# Tuning a nanobody against a fungal DUF1687 protein

The target is a fungal DUF1687-domain-containing protein, or possibly one domain of it: MFKRIFGEHGAKNVVTLFHKPSNEASTRVLTLLKQANAQSVAHATEDQASSHQAQNKAERTEFDLEVTEEPPTGDQLKSIMEYLGGSPSNVIQGASDESDALRRLKADANTFQRPLVVDWNQGKAVVGENESEILKLVRAIPKETGKA

The starting binder is a 125-residue nanobody: QVQLQESGGGLVQAGGSLRLSCAASGRNFSRILMGWYRQAPGKEREFVATIVMRGSTSYADSVKGRFTISRDNAKNTVYLQMNSLKPEDTAVYYCAASGNPARFNRSDPSTISYWGQGTQVTVSS

Co-folded model of the target and the binder:
């Protein structure tokens, strides 16, 4: 007899927006992410047949949106830098390496670039307000297969 | 419900190689952060490697350059290629999966949602 404690949680993607409310671009990104997520939820009861196909696609792309104004934790920062693969300075202004990035963040949280969107399941992040890249990130959440 | 089954462990001489496999069952394998941990006798379970949906990898410093994690989403399988093995690599190796990668912490095995049964790797000198 199996015991179901954690077994029914599919790998629902968790998407975090590191938000800066005073930044218009960050607010635009927040709105974009809320709209993508809310459309999948808000229409479930209104159009069961057609919206169920869009809902099923959205549920396969459906994600838990986390919005935070706090800087990343050290482990989160390490993951973000690994996902981006480039210079740490793309995430922490002026940082030369991972240790320097952590040190700079602790000294001044404003060195952390926001908005920043992370899909922790895909291992993908978008720094800044590039809406096409953010939409691409979100739309990749159900993996398309057999497209011919 | 994700279930994990490791294979490929065994006895190998120092300098040798082994390839571990982890077959996963359940939905959404491609979305899950997958990884390997190991536990030597008398030690705590420690991080070895992770791989995410899009193939980004992370390694413990002690194995970097010697071990390679990979995944085959068509086969729902994660691999750990272990080269240049050392006696200190002797451990039970566990396949791991996280259902909440945002809260994943490499140093804290309690952030792991699913564990395999483990496979023994023994490296003789």
């Amino acid at each position: 007899m199996f015991k179901r404690i954690f077994g029914e949680h599919g790998a629902k993607n968790v998407v975090t927006l590191f938000h800066k409310p005073s930044n218009e671009a960050s607010t635009r990104v927040l709105t974009l992410l809320k709209q993508a997520n809310a459309q999948s939820v808000a229409h479930a009861t209104e159009d069961q047949a057609s919206s169920h196909q869009a809902q099923n696609k959205a549920e396969r792309t459906e994600f838990d949106l986390e919005v935070t104004e706090e800087p990343p934790t050290g482990d989160q920062l390490k993951s973000i830098m690994e996902y981006l693969g480039g210079s740490p300075s793309n995430v922490i202004q002026g940082a030369s390496d991972e240790s320097d990035a952590l040190r700079r963040l602790k000294a001044d949280a404003n060195t952390f670039q926001r908005p920043l969107v992370v899909d922790w399941n895909q291992g993908k992040a978008v720094v800044g307000e590039n809406e096409s890249e953010i939409l691409k990130l979100v739309r990749a959440i159900p993996k398309e297969t057999g497209k011919a | 419900q994700v279930q994990l089954q490791e294979s490929g462990g065994g006895l190998v001489q120092a300098g040798g190689s082994l390839r571990l496999s982890c077959a996963a069952s359940g939905r959404n394998f491609s979305r899950i952060l997958m990884g390997w941990y190991r536990q030597a006798p008398g030690k705590e379970r420690e991080f070895v490697a992770t791989i995410v949906m899009r193939g980004s990898t992370s390694y413990a410093d002690s194995v970097k350059g010697r071990f390679t994690i990979s995944r085959d989403n068509a086969k729902n399988t994660v691999y750990l290629q272990m080269n240049s093995l050392k006696p200190e690599d002797t451990a039970v190796y566990y396949c791991a999966a996280s259902g909440n990668p945002a809260r994943f912490n490499r140093s804290d095995p309690s952030t792991i949602s699913y564990w395999g049964q483990g496979t023994q790797v023994t490296v003789s000198s």

Numbering runs sequentially along each chain and does not follow an antibody convention. Every structure and outcome here is a computed view of the interface, with nothing measured at the bench.

The starting nanobody grips mainly through its CDR2 and CDR3 loops. CDR2 lies against the target's Asn121, Gln122 and Gly123 and reaches the helical residues Glu82 and Tyr83. CDR3 covers the target's Val14 and Trp120, and its arginines form salt bridges with Glu66 and Glu82. CDR1 adds a hydrogen bond to the target's Asn121. Each round modifies the current lead, initially this starting design, and is compared with it.

## Round 1: valine 52 to alanine

Changing valine 52 to alanine in CDR2 makes the modelled interface deteriorate sharply. Val52 nestles against the target's Tyr83, Gln122 and Gly123, whereas the alanine variant cannot be placed reliably on the target. The branched valine probably fills a space that a lone methyl group leaves open. Valine stays.

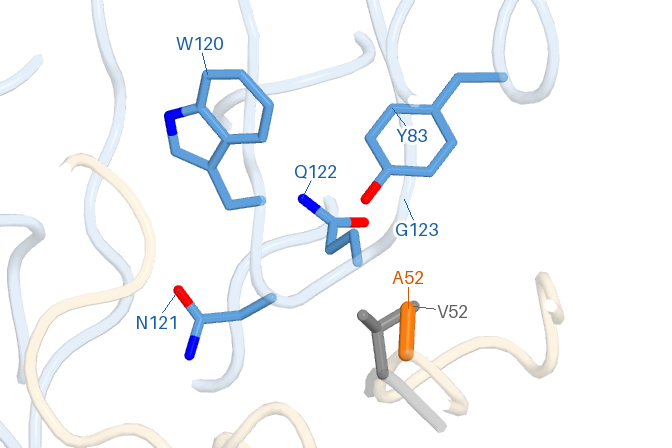
Valine 52 to alanine, with the old side chain in gray, the new one in orange, and target residues including Tyr83, Gln122 and Gly123 in blue. Only one of the repeated predictions is pictured each time, with dashes for its possible hydrogen bonds; the text counts only contacts that most of the models share.

## Round 2: arginine 54 to phenylalanine

Switching arginine 54 to phenylalanine, also in CDR2, is predicted to be neutral. The arginine rests on the target's Gln122 and hydrogen-bonds to it. Phenylalanine gives up that bond but lies against both Gln122 and Lys124, while the nanobody shifts and its Asn28 meets the target's Ala11. Either the bond matters little or the new packing offsets it. The current lead is unchanged.

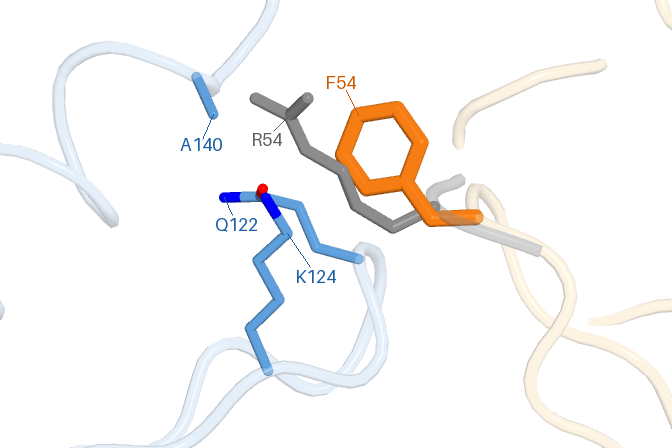
Arginine 54 to phenylalanine, beside the target's Gln122, Lys124 and Ala140.

## Round 3: arginine 31 to lysine

In CDR1, arginine 31 to lysine ranks lower and is dropped. Arg31 hydrogen-bonds through its backbone to the target's Asn121, and with lysine no dependable binding arrangement emerges. Lysine keeps both the backbone and the positive charge, so that contact does not explain the loss.

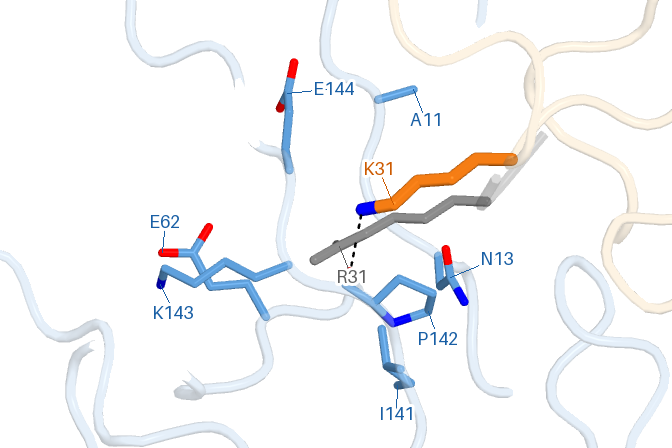
Arginine 31 to lysine, among target residues including Asn13, Glu62, Pro142 and Glu144.

## Round 4: asparagine 105 to serine

With asparagine 105 changed to serine in CDR3, the modelled interface improves. The asparagine only grazes the target's Asp75. Serine hydrogen-bonds to it, and so does the backbone of the binder's neighboring Arg106. A hydroxyl is a good partner for a carboxylate, and the shorter side chain may let the loop settle closer to the helix. This variant becomes the current lead.

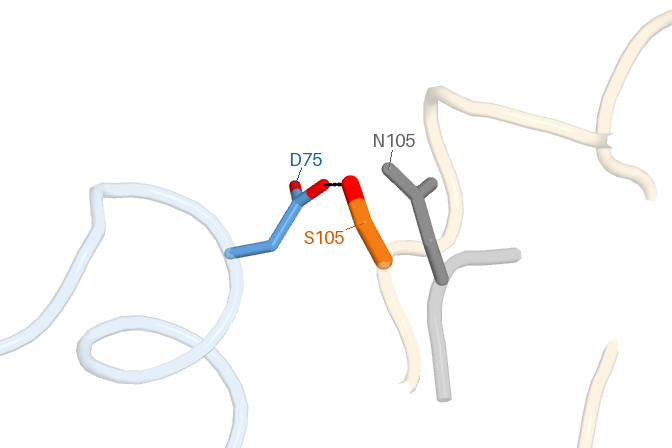
Asparagine 105 to serine, next to the target's Asp75.

## Round 5: arginine 54 to lysine

Arginine 54 to lysine leaves the ranking about where it is. In the current lead, Arg54 hydrogen-bonds to the target's Gln122 and the backbone of Ala140. Lysine keeps only the packing against Gln122, and the binder's Arg106 stops packing against the target's Asp75. The side-chain hydrogen bonds at position 54 look dispensable, but the change is not carried forward.

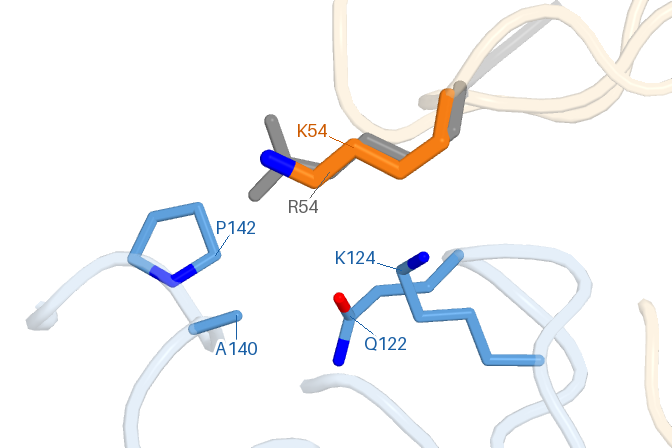
Arginine 54 to lysine, with the target's Gln122, Lys124, Ala140 and Pro142.

## Round 6: alanine 102 to tryptophan

Enlarging alanine 102 to tryptophan is predicted to be strongly deleterious. This CDR3 alanine sits against the target's Val14 and Trp120, with its backbone hydrogen-bonded to Gln76. With tryptophan, the prediction finds no convincing fit. The hydrophobic patch seems to have room for a methyl group but not an indole ring, and alanine remains.

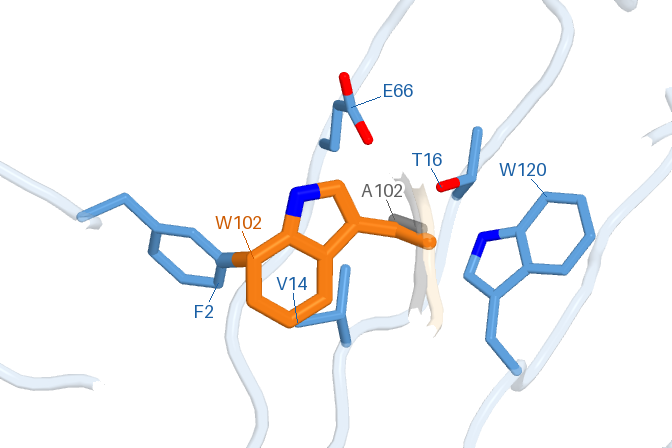
Alanine 102 to tryptophan, near target residues including Val14, Glu66 and Trp120.

## Round 7: serine 113 to aspartate

Serine 113 to aspartate, near the end of CDR3, comes out ahead in the prediction and joins the current lead. Neither residue makes lasting contact with the target, so the contacts do not account for the gain. An effect on loop shape or overall charge is possible.

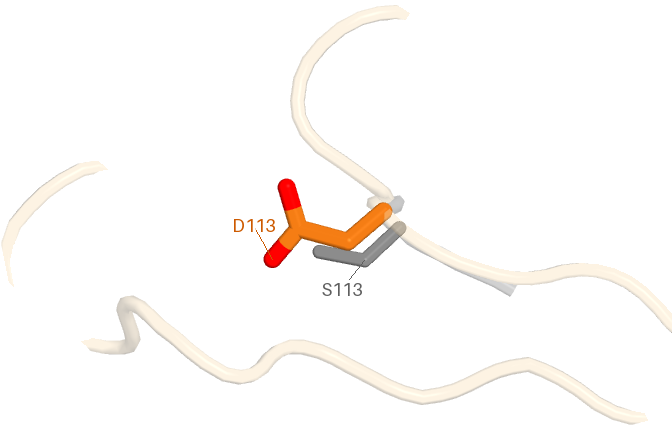
Serine 113 to aspartate, with no target residue close enough to be drawn.

## Round 8: serine 105 to methionine

The design ranks far lower after changing serine 105 to methionine. The hydrogen bond to the target's Asp75 gives way to simple packing, the nanobody moves, and its Asn28 loses touch with the target's Gly10. Taken with the asparagine result, this suggests that Asp75 is best met by a short hydrogen-bond donor. Serine is retained.

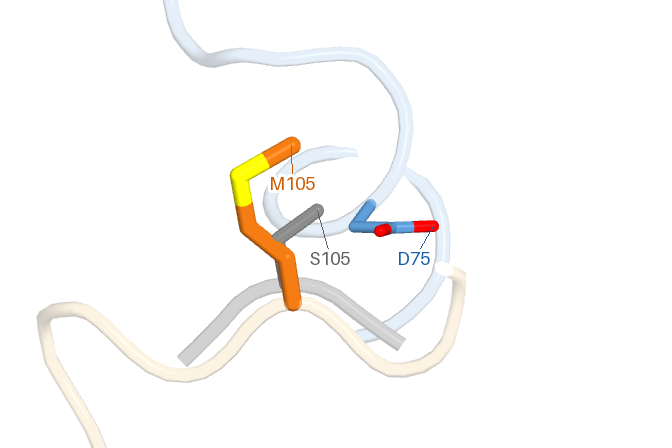
Serine 105 to methionine, alongside the target's Asp75.

## Round 9: asparagine 100 to glutamate, alanine 102 to tryptophan, arginine 103 to tyrosine

Together, asparagine 100 to glutamate, alanine 102 to tryptophan and arginine 103 to tyrosine come out far behind in the prediction. Beforehand, Asn100 skims the target's Val14, Ala102 fits against Val14 and Trp120, and Arg103 pairs with the target's Glu66. Afterward, the nanobody has no reliable placement.

The tryptophan is very damaging alone and could be enough to explain this. Removing a salt bridge may add to the cost, but the other changes cannot be judged separately. None is kept.

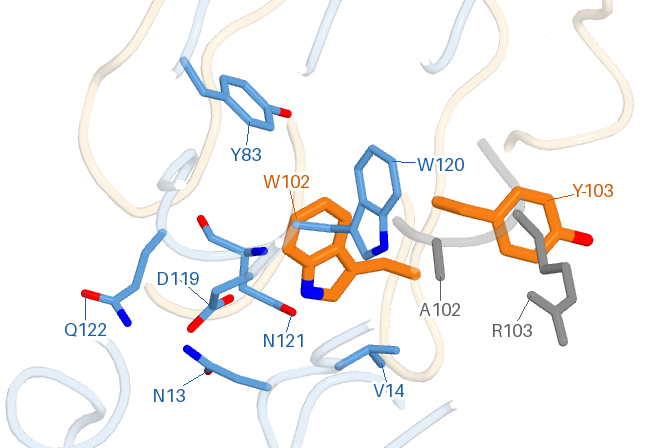
Alanine 102 to tryptophan and arginine 103 to tyrosine, laid onto the earlier design's pose near target residues including Val14, Tyr83 and Trp120.

## Round 10: arginine 54 to glycine

Trimming arginine 54 to glycine is predicted to be harmless, with no real gain either. Arginine's packing and hydrogen bonds disappear, leaving faint contact with the target's Asn121 and Gln122. A positive charge close to the target's Lys124 goes too, so relief from repulsion may balance the loss. The current lead keeps Arg54.

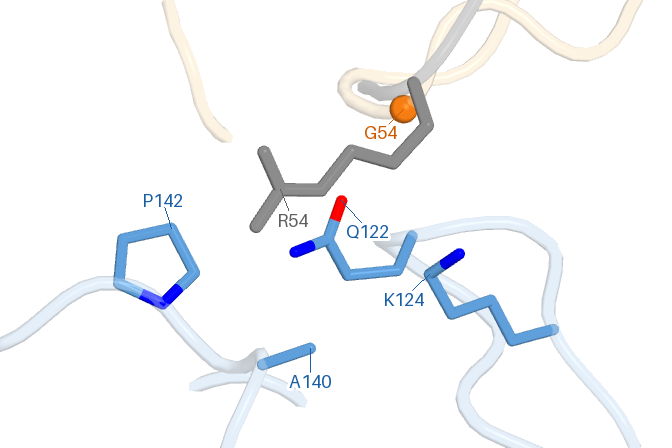
Arginine 54 to glycine, near the target's Gln122, Lys124, Ala140 and Pro142.

## Round 11: methionine 53 to arginine

The modelled interface deteriorates badly on changing methionine 53 to arginine. Met53 lies against the target's Asn121, Gln122 and Pro142, and shares a backbone-to-backbone hydrogen bond with Asn121. Arginine gains a hydrogen bond to Gln122 but lets go of Asn121. The nanobody shifts, and its Arg31 loses contacts with the target's Asn13 and Pro142. A long, charged side chain here appears to unsettle CDR1 as well as CDR2, and methionine stays.

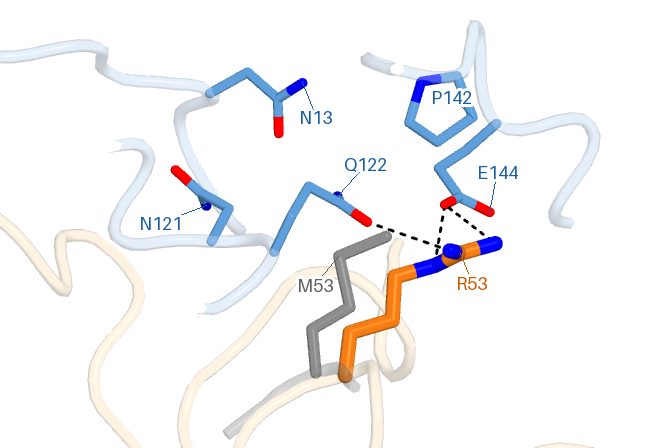
Methionine 53 to arginine, among target residues including Asn121, Gln122 and Pro142.

## Round 12: isoleucine 32 to leucine, arginine 54 to glycine, glycine 99 to alanine

Combining isoleucine 32 to leucine, arginine 54 to glycine and glycine 99 to alanine is predicted to be beneficial, and all three enter the current lead. Position 32 has no persistent target contact before or after, and position 99 only brushes the target's His9 and Gly10 in either form. Gly54 now hydrogen-bonds to the target's Gln122 through its backbone.

As the nanobody repositions, its Arg31 trades hydrogen bonds with the target's Asn121 and Pro142 for a bond to the Gly10 backbone, while its Asn28 leaves Gly10. Glycine 54 is neutral alone, so the gain presumably involves the other changes or the combination.

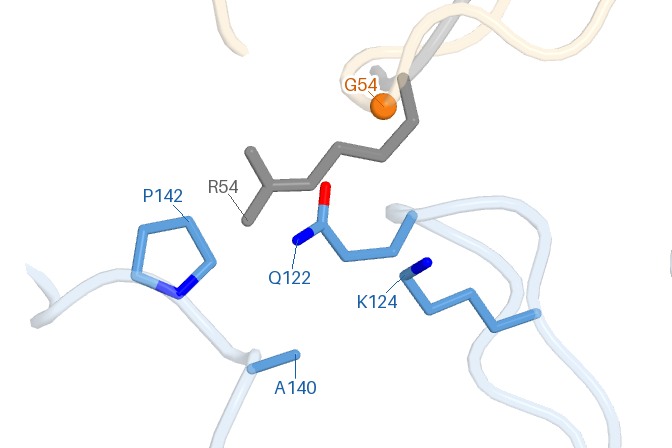
Arginine 54 to glycine within the combined variant, beside the target's Gln122, Lys124, Ala140 and Pro142.

## Round 13: methionine 53 to proline

Methionine 53 to proline comes out roughly level in the prediction. Proline has no backbone NH to donate, and it keeps only the packing against the target's Asn121. However, the binder's Gly54 takes over the backbone bond to Asn121, which may be why proline is tolerated where arginine is not. Elsewhere, the binder's Lys64 pairs with the target's Glu98 and its Asn100 meets the target's Phe6, though its Arg31 loses the bond to Gly10. Met53 remains in the current lead.

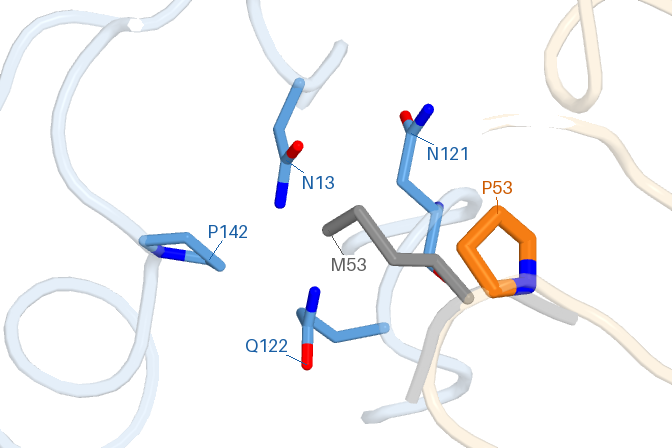
Methionine 53 to proline, with the target's Asn13, Asn121, Gln122 and Pro142.

## Round 14: arginine 106 to alanine

Cutting arginine 106 to alanine is predicted to be very harmful. This CDR3 arginine stretches along a target helix, lying against Asp75 and Lys78, hydrogen-bonding to Ser79 and forming a salt bridge with Glu82, while its backbone bonds to Asp75. Alanine scarcely reaches Asp75, and the nanobody shifts. New contacts from its Val52 and Gly54 to the target's Asn121 apparently cannot replace that anchor, so arginine is kept.

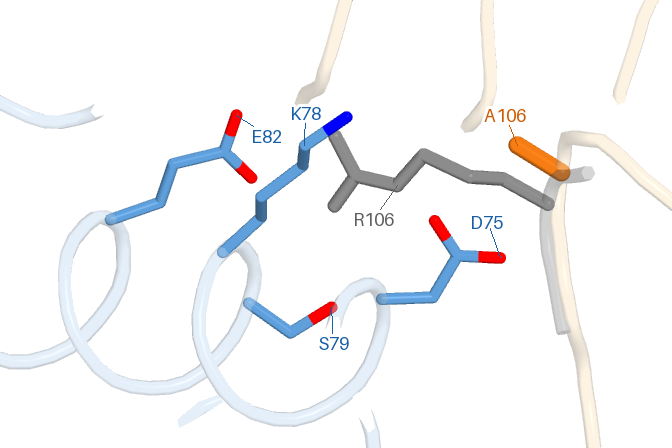
Arginine 106 to alanine, facing the target's Asp75, Lys78, Ser79 and Glu82.

## Round 15: serine 56 to isoleucine, serine 58 to arginine, arginine 106 to lysine

A variant carrying serine 56 to isoleucine, serine 58 to arginine and arginine 106 to lysine ranks lower and is set aside. Ile56 keeps serine's packing against the target's Tyr83 and adds Gly123. Arg58 turns a hydrogen bond with the target's Glu82 into a salt bridge and also bonds to Ser79.

Lys106, however, holds none of arginine's contacts. In the shifted complex, the binder's Ala102 leaves the target's Val14, and its Ser107 loses a backbone bond to Asp75. A loosened CDR3 plausibly outweighs the new CDR2 contacts, though no single change is isolated.

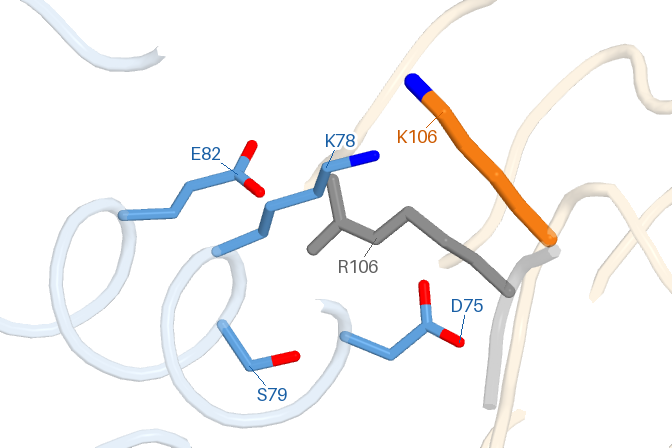
Arginine 106 to lysine, beside the target's Asp75, Lys78, Ser79 and Glu82.

## Round 16: arginine 27 to isoleucine, methionine 53 to tryptophan, serine 107 to isoleucine

Changing arginine 27 to isoleucine, methionine 53 to tryptophan and serine 107 to isoleucine puts the design far behind in the prediction. Arg27 hydrogen-bonds to the backbone of the target's Ala148, and Ser107 engages the target's Asp75 through both side chain and backbone. Neither isoleucine stays in contact. Trp53 preserves the backbone bond to the target's Asn121 and still rests on Gln122 and Pro142, but the nanobody moves. Lost polar contacts, added bulk or both could be responsible, and the current lead stands.

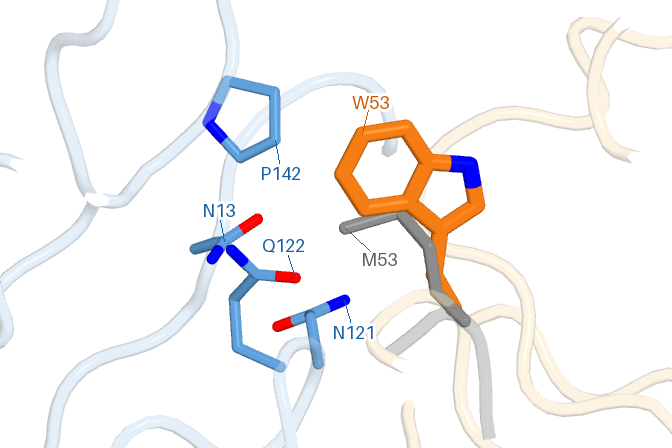
Methionine 53 to tryptophan, near the target's Asn13, Asn121, Gln122 and Pro142.

## The final design: Leu32, Gly54, Ala99, Ser105 and Asp113

The best design overall comes from round 12: QVQLQESGGGLVQAGGSLRLSCAASGRNFSRLLMGWYRQAPGKEREFVATIVMGGSTSYADSVKGRFTISRDNAKNTVYLQMNSLKPEDTAVYYCAASANPARFSRSDPSTIDYWGQGTQVTVSS

It carries isoleucine 32 to leucine, arginine 54 to glycine, glycine 99 to alanine, asparagine 105 to serine and serine 113 to aspartate. It ranks far higher than the start, and its interface is predicted with confidence.

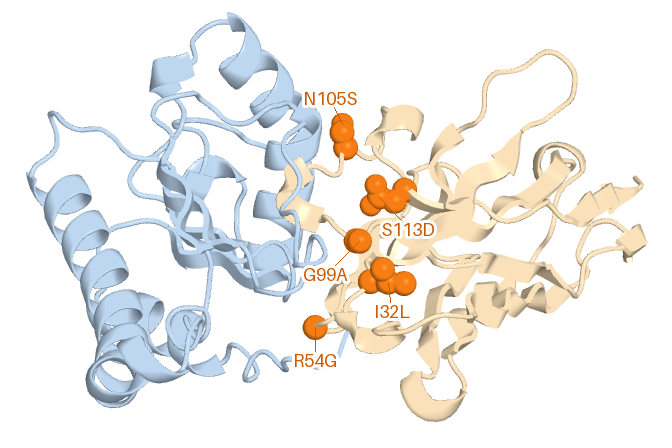
The whole final complex, with the target in pale blue, the binder in pale orange and the side chains that differ from the start as orange spheres.

## What this target wants from a binder

Along the target helix from Asp75 to Glu82, the predictions favor polar groups with suitable reach: serine at binder position 105 and arginine at 106. The binder's Ser107 and Ser58 also bond to this helix, and its Arg103 pairs with the target's Glu66, though none of these is tested alone.

Around the target's Trp120 to Gly123, the predictions favor a close fit, with a small alanine at binder position 102 and methionine or proline at 53, each accompanied by a backbone bond from CDR2 to Asn121. In the starting design, valine is strongly preferred to alanine at 52, although it is not among the final contacts, and arginine is preferred to lysine at 31. Position 54 accepts very different side chains. Asp113 and the grouping of Leu32, Gly54 and Ala99 are favored for reasons the contacts leave unclear.

The changes to avoid, by these predictions, are a bulky ring at 102, a long nonpolar side chain at 105, arginine at 53, and cutting either Val52 or Arg106 down to alanine.